Fitting a helical minibinder to an aromatic and charged surface

This site on a chalcone isomerase family protein from an unclassified Psychrosphaera poses a mixed chemical problem. Aromatic and aliphatic side chains lie beside acidic and basic ones, so a binder has to cover greasy surface without stranding charges away from water. All structures and binding outcomes here are computed, and none has been checked by experiment.

Target sequence: MPHLYNSKRLHMVTKYPHKTAARWLYITLLTFVSGALATQSNGSPIAQLTLGQNTVSTNANSANIESNRTNNTVDARPLKLVGKGRFKFAFWSIYDAALYTQNGKYIDGDNDNYRENLPLYLKLTYLRDIEKQDLVDNTFDQWRKQKLNPEDMAKFRDVLLDIWPNVSASDSLAIEVNSKGSLFYFNDQPIGPQLTTEFGTFFTGIWLAKNSTEPTLRQQLIGSQNNETN

Starting binder: DRERFRGEMSRRFDRIDRLAERQRDRSGGGSAAFIILIMARAAYRRVVSNSSPDEQARIREEFRMLEAEVRARQRR

Structure prediction before any mutation:
Amino acid sequence: MPHLYNSKRLHMVTKYPHKTAARWLYITLLTFVSGALATQSNGSPIAQLTLGQNTVSTNANSANIESNRTNNTVDARPLKLVGKGRFKFAFWSIYDAALYTQNGKYIDGDNDNYRENLPLYLKLTYLRDIEKQDLVDNTFDQWRKQKLNPEDMAKFRDVLLDIWPNVSASDSLAIEVNSKGSLFYFNDQPIGPQLTTEFGTFFTGIWLAKNSTEPTLRQQLIGSQNNETN
Amino acid sequence: DRERFRGEMSRRFDRIDRLAERQRDRSGGGSAAFIILIMARAAYRRVVSNSSPDEQARIREEFRMLEAEVRARQRR
Repeated sequence: MPHLYNSKRLHMVTKYPHKTAARWLYITLLTFVSGALATQSNGSPIAQLTLGQNTVSTNANSANIESNRTNNTVDARPLKLVGKGRFKFAFWSIYDAALYTQNGKYIDGDNDNYRENLPLYLKLTYLRDIEKQDLVDNTFDQWRKQKLNPEDMAKFRDVLLDIWPNVSASDSLAIEVNSKGSLFYFNDQPIGPQLTTEFGTFFTGIWLAKNSTEPTLRQQLIGSQNNETN
Repeated sequence: DRERFRGEMSRRFDRIDRLAERQRDRSGGGSAAFIILIMARAAYRRVVSNSSPDEQARIREEFRMLEAEVRARQRR
């Protein structure tokens, strides 16, 4: 594992257990995000994604990943935009997110309704450079905050480190989830092996579950701006 | 001059790292501290790249904003 050797070159991160400040940081972040939500000027990357899906972006496909998508999935009908939002932290914009489904709607009911929203496609377009170790660490931090058992999730760490590249500003990382499984896309190209539908549910749950740590972004993604049920 | 700039940014990065690590321990891994560290590392990589005076000014401002943010979150 190449990342094991890299971690030996880094100085060990000192850990001191503390029990304060997390909720205050969350409240502060929400206040700034609310002020910034009025600036949904997100016309460029989201429009390009929609167009890319219409053309069935096959011109850059490798045979092995292309066959995985076309063999067992629904028609190549393009998915439709449900909603979009920007994740901000203080004065910084971190990424744009967009959710797509078959009919452009998301049924926001009990947790058992996730399958009624399949197939879905969640695309994050990054506005900052982020190394893949940080992407994976943040994924596990979010799962812990959602009360998922870390021992059950631990098997995905090396899988994600193998699949995900480092991202630069303007890069996108996306996942399609359907009844056959889930598949990541980097800059509209499929990457890595197909994973299970269950994995896709846990991963997209970071943004879409009712216990998401970013409830305003969640409402934007599922097409609800005023928190009214759609 | 480059050496002075790099030394200045290294000291700012070390302060941000210490303050964010303290917040992470207190909050049990709060997302804010994690995001601050991600952005600080990205800005620090730009320090070691060749950078014009205009880019150096932008990097200094980014570190100033990150340090201000981590300190604001230290308050009760």

The binder has 76 residues, so higher numbers always belong to the target, and lower ones belong to the binder unless marked otherwise. At the start, helices 2 and 3 cover the target's Phe89 and Trp92, while Arg41, Arg45 and Glu62 form salt bridges with Asp134, Glu131 and Arg128, respectively.

1. S27Q, R45F and E69R make predicted binding much weaker. The model cannot place this binder reliably, so only the old contacts offer clues. Phenylalanine cannot replace Arg45's salt bridge to Glu131, and E69R reverses a charge lying against Phe89, Ala90 and Trp92. Either seems a likelier cause than the change at loop residue Ser27, which has no lasting contact.

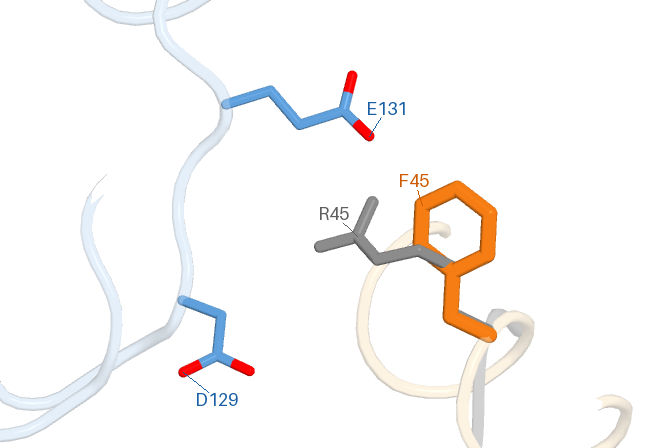
R45F near target Asp129 and Glu131, with the old side chain gray, the new one orange and target residues blue. In every panel, a dashed line is a polar contact in that particular model; only those that persist from model to model count as bonds in the text.

2. S31D and A42G, both in helix 2, are expected to enhance affinity greatly. Ser31's hydrogen bond to Lys145 becomes a salt bridge, which may outweigh repulsion from nearby Asp141. Position 42 only grazes Asp129 before and after. The binder also shifts, losing Ile35's contact with Phe87, Glu69's with Phe89 and Arg45's bridge to Glu131. Neither substitution can take sole credit, and both are carried forward.

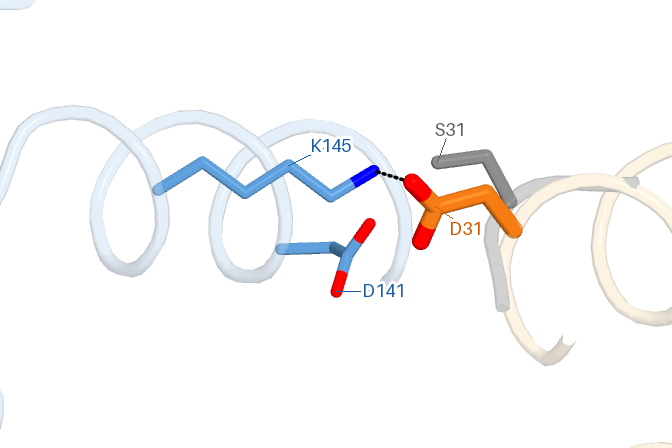
S31D beside target Asp141 and Lys145.

3. With I35M, M65G and R76A, predicted binding is about unchanged. Met35 in helix 2 keeps the Phe89 contact and also reaches Ile94, whereas Gly65 in helix 3 gives up most of methionine's packing against Trp92. A gain and a loss may be cancelling, with terminal position 76 uninvolved either way. Design 2 remains the best design so far.

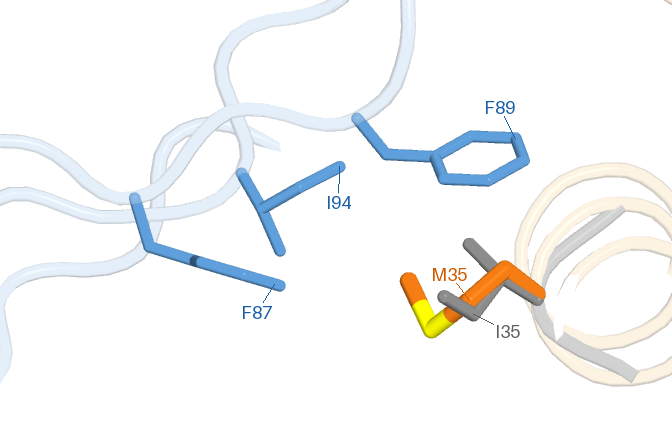
I35M with target Phe87, Phe89 and Ile94.

4. S27H, M39L and E62D are predicted to be harmful. Leu39 in helix 2 retains methionine's contacts with Trp92, Ile94 and Arg128 but misses Phe89. In helix 3, the shorter Asp62 loses the salt bridge to Arg128, while loop position 27 still has no partner. Those losses plausibly outweigh the bridge that Arg45 regains with Glu131 as the binder moves, and the set is dropped.

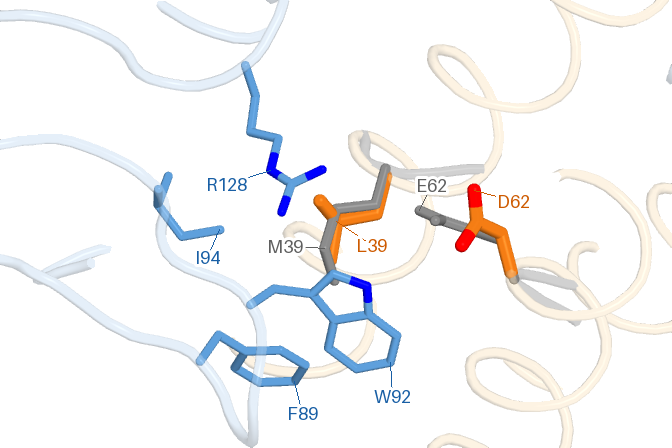
M39L and E62D among target Phe89, Trp92, Ile94 and Arg128.

5. Combining I35M, M39L and R75A gives stronger predicted binding. Leu39 again lets go of Phe89, but Met35 now spans Phe89 and Ile94. A flexible methionine beside a branched leucine may fill this hydrophobic patch better, although a contribution from position 75, off the interface in helix 3, cannot be excluded. This becomes the best design so far.

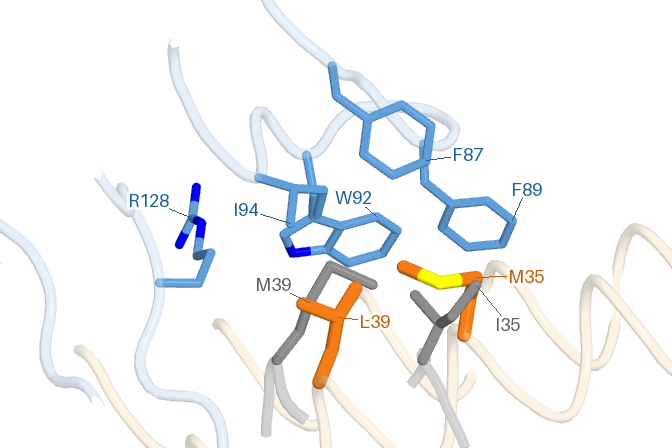
M39L and I35M with target Phe87, Phe89, Trp92, Ile94 and Arg128.

6. A design with I38D, L39F and R46H is far less likely to bind, by the model. No reliable complex emerges from these helix 2 changes. Ile38 normally rests against Ile130 and Asp134, so aspartate would put a negative charge beside both a hydrocarbon and another acid. Phe39 may also crowd Trp92 and Ile94. Arg46 has only a glancing contact with Asp129 to lose.

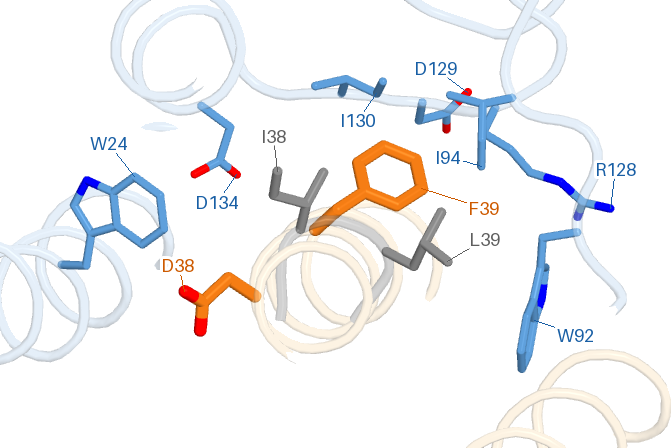
L39F and I38D near target Trp92, Ile94, Arg128, Ile130 and Asp134.

7. A32L, L39I and E62I are expected to reduce affinity sharply. The binding geometry becomes uncertain, but isoleucine clearly cannot supply Glu62's hydrogen bond to Trp92 or its bridge to Arg128. In helix 2, leucine adds bulk where Ala32 meets Phe89, and Ile39 branches closer to the backbone than leucine, which could spoil the fit against Trp92.

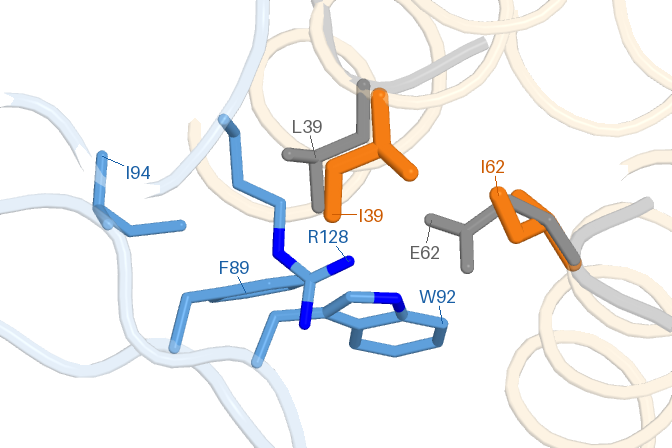
L39I and E62I alongside target Phe89, Trp92, Ile94 and Arg128.

8. After D17F, R41Y and E69L, predicted binding is much weaker. With no trustworthy placement to inspect, the main suspect is the loss of Arg41, which lies along Glu131 and pairs with Asp134. Neutral tyrosine cannot offer those acids a countercharge. Glu69's contacts with Ala90 and Trp92 are also at stake, whereas Asp17 in helix 1 has no regular partner.

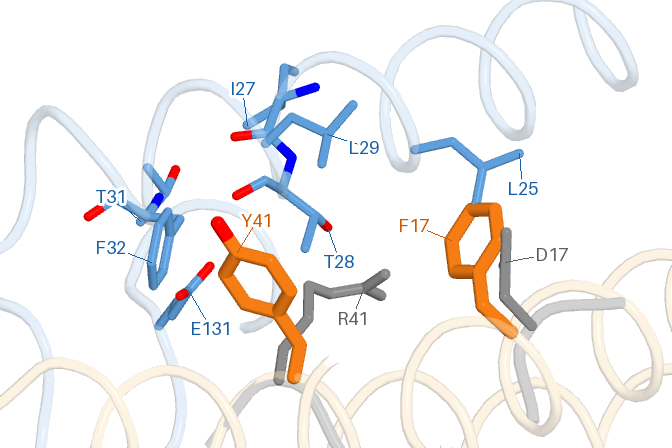
R41Y and D17F with target residues including Leu25, Thr28, Phe32 and Glu131.

9. A32L, I36N and R46P are predicted to be very harmful. The model finds no convincing way to seat the binder. Ala32 and Ile36 both touch Phe89, and enlarging one while making the other polar probably suits that ring poorly. Proline at 46 removes a backbone hydrogen bond donor and may distort helix 2. Design 5 stays in place.

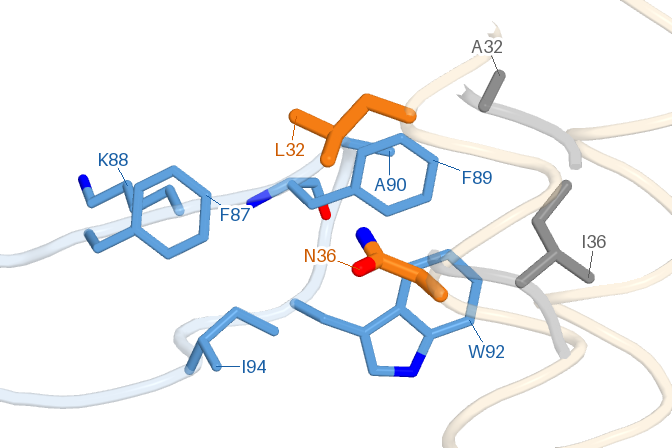
A32L and I36N near target Phe87, Phe89, Trp92 and Ile94.

10. F34D, S49R and E62D make the design more likely to bind, by the model. Arg49 in helix 2 reaches Asp129 for a salt bridge where serine had no partner. Yet Asp34 gives up phenylalanine's packing against target Trp24, Asp137 and Asn138, and Asp62 loses both Trp92 and Arg128. The new bridge and a shift in position may compensate, but the contacts do not fully explain the gain. All three substitutions are carried forward.

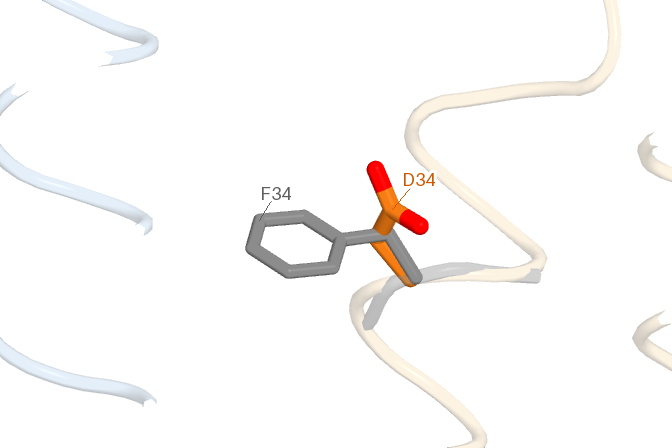
F34D, with no target residue near enough to be drawn.

11. E69L, R73L and R76A are expected to reduce affinity. In helix 3, Leu69 touches Ala90 and Trp92 just as glutamate does, but Leu73 loses arginine's contact with Phe89. Position 76 remains uninvolved. The change at 73 is the more plausible cause, since arginine's long chain and flat charged end can lie against an aromatic ring that leucine may not reach.

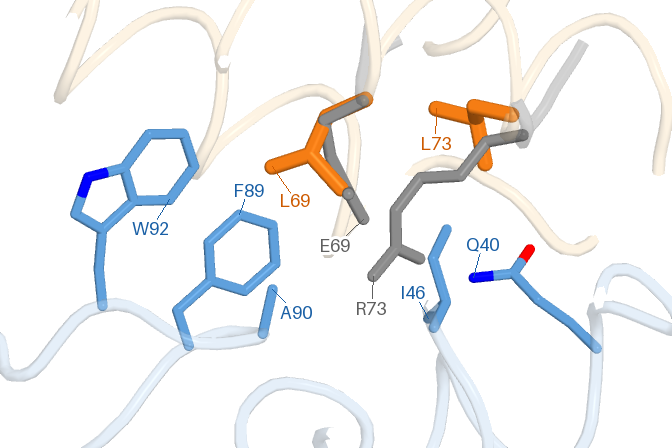
E69L and R73L with target Phe89, Ala90 and Trp92.

12. R41K, R46K and L66W leave predicted binding far weaker. No dependable complex is found, even though the charges are conserved. Lysine may lack the reach and forked hydrogen bonding needed where Arg41 meets Asp134 and where Arg46 now rests against Asp129. Alternatively, tryptophan may be too large for Leu66's place in helix 3 against Trp92.

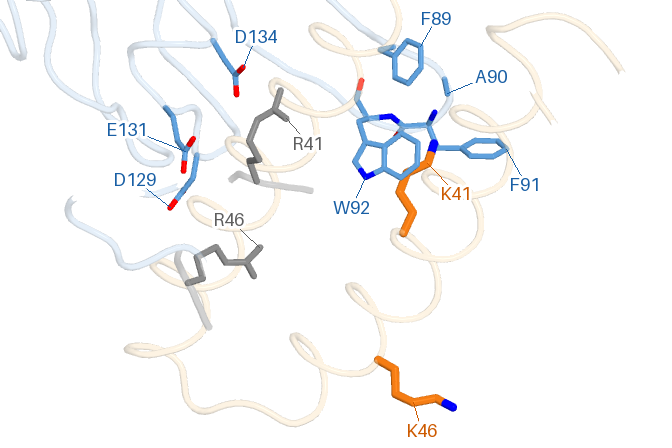
R41K and R46K with target residues including Asp129, Glu131 and Asp134.

13. D17Q, R45T and R73L together are predicted to be harmful. Thr45 keeps the contact with Glu131 but loses Asn166, and Leu73 again misses Phe89. Position 17 stays out of contact. The shifted binder gains an Asp62 bridge to Arg128 and Glu69 packing against Phe89, apparently too little to make up for the two arginines.

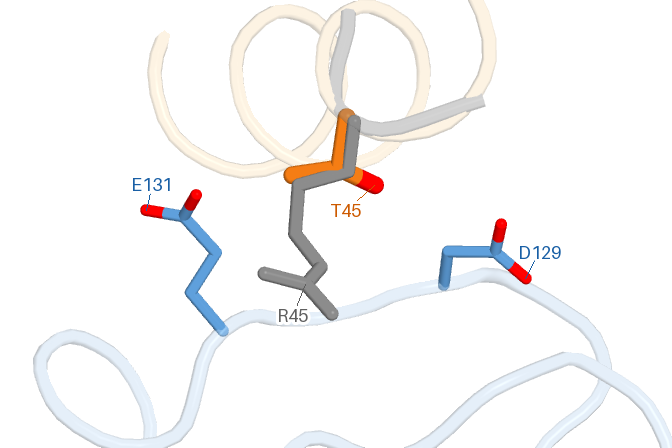
R45T beside target Asp129 and Glu131.

14. With A32L, R45A and R49M, the design is much less likely to bind, by the model. Ala45 hardly reaches Glu131, and Met49 loses the bridge to Asp129, although Arg46 takes it up. Leu32 still touches Phe89, but the binder moves, separating Met35 from Ile94, Arg73 from Phe89 and Asp31 from the like-charged Asp141. Bulk at 32 could be levering the surfaces apart while the acidic patch loses countercharges.

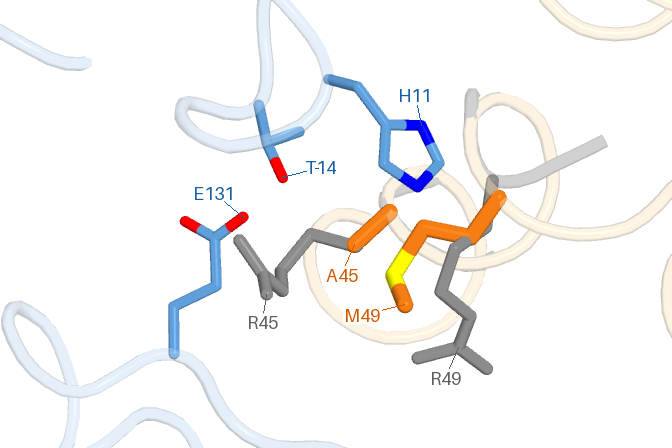
R45A and R49M with the target's His11, Thr14 and Glu131.

15. L39Y, R41M and R49E are expected to reduce affinity greatly. The binder has no credible modelled position, and each change has a possible cost. Tyrosine brings bulk and a hydroxyl into Leu39's space by Trp92 and Ile94, methionine cannot form a salt bridge with Asp134, and Glu49 would face Asp129 with a like charge.

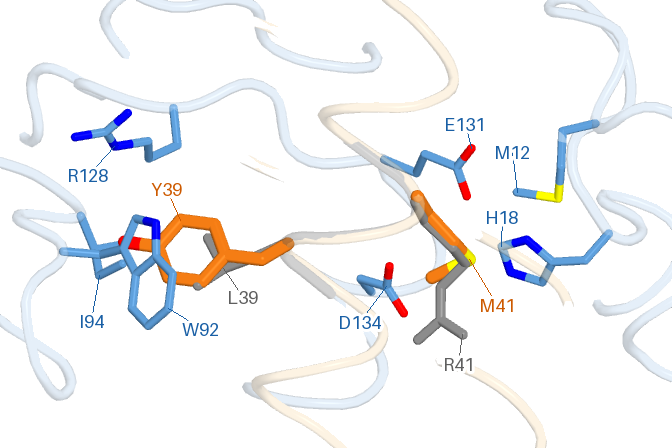
L39Y and R41M near target Trp92, Ile94, Arg128, Glu131 and Asp134.

16. For I36V with R46A, predicted binding is weaker. Val36 still meets Phe89, though with one less carbon, and Ala46 loses the contact with Asp129. Both changes plausibly thin the binding face of helix 2. As in design 13, a shift brings Asp62 to Arg128 and Glu69 to Phe89 without rescuing the result.

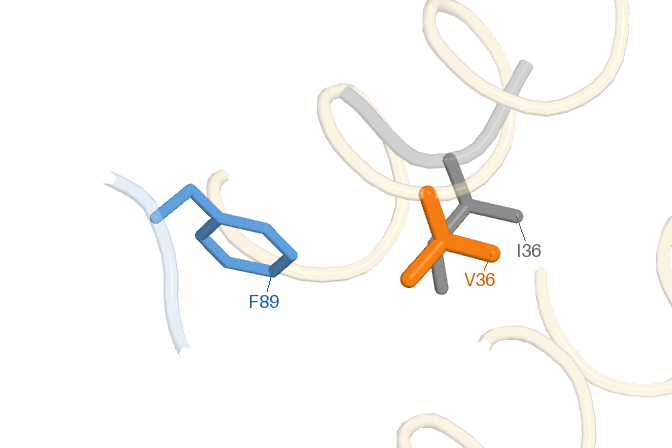
I36V next to target Phe89.

The best design overall is design 10, which carries S31D, F34D, I35M, M39L, A42G, S49R, E62D and R75A. Its interface is modelled with confidence, and its predicted binding is far stronger than that of the starting binder.

Final binder: DRERFRGEMSRRFDRIDRLAERQRDRSGGGDAADMILILARGAYRRVVRNSSPDEQARIREDFRMLEAEVRARQAR

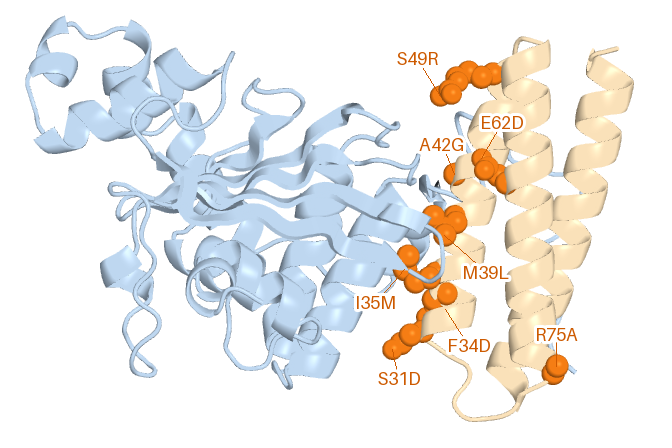
The whole final complex, with the target pale blue, the binder pale orange and side chains that differ from the start as orange spheres.

Because the substitutions come in groups, preferences at single positions are inferences. Over the target's Phe89, Trp92 and Ile94, the predictions favor a closely fitted nonpolar face: small Ala32, flexible Met35 and Met65, and aliphatic Ile36, Leu39 and Leu66. Ile38 extends this face to Ile130, while the long side chains of Glu69 and Arg73 cover the aromatic patch from helix 3.

Opposite Asp129, Glu131 and Asp134, the predictions favor arginines at binder positions 41, 45, 46 and 49, with an aspartate at 31 to meet Lys145. A bridge from position 62 to Arg128 appears dispensable in the final setting. The changes to avoid, judging by the designs with weaker predicted binding, are extra bulk at 32 or 66, aromatic rings at 39, polar side chains at 36 or 38, proline within helix 2, and replacement of Arg73 or the arginines facing the acidic patch.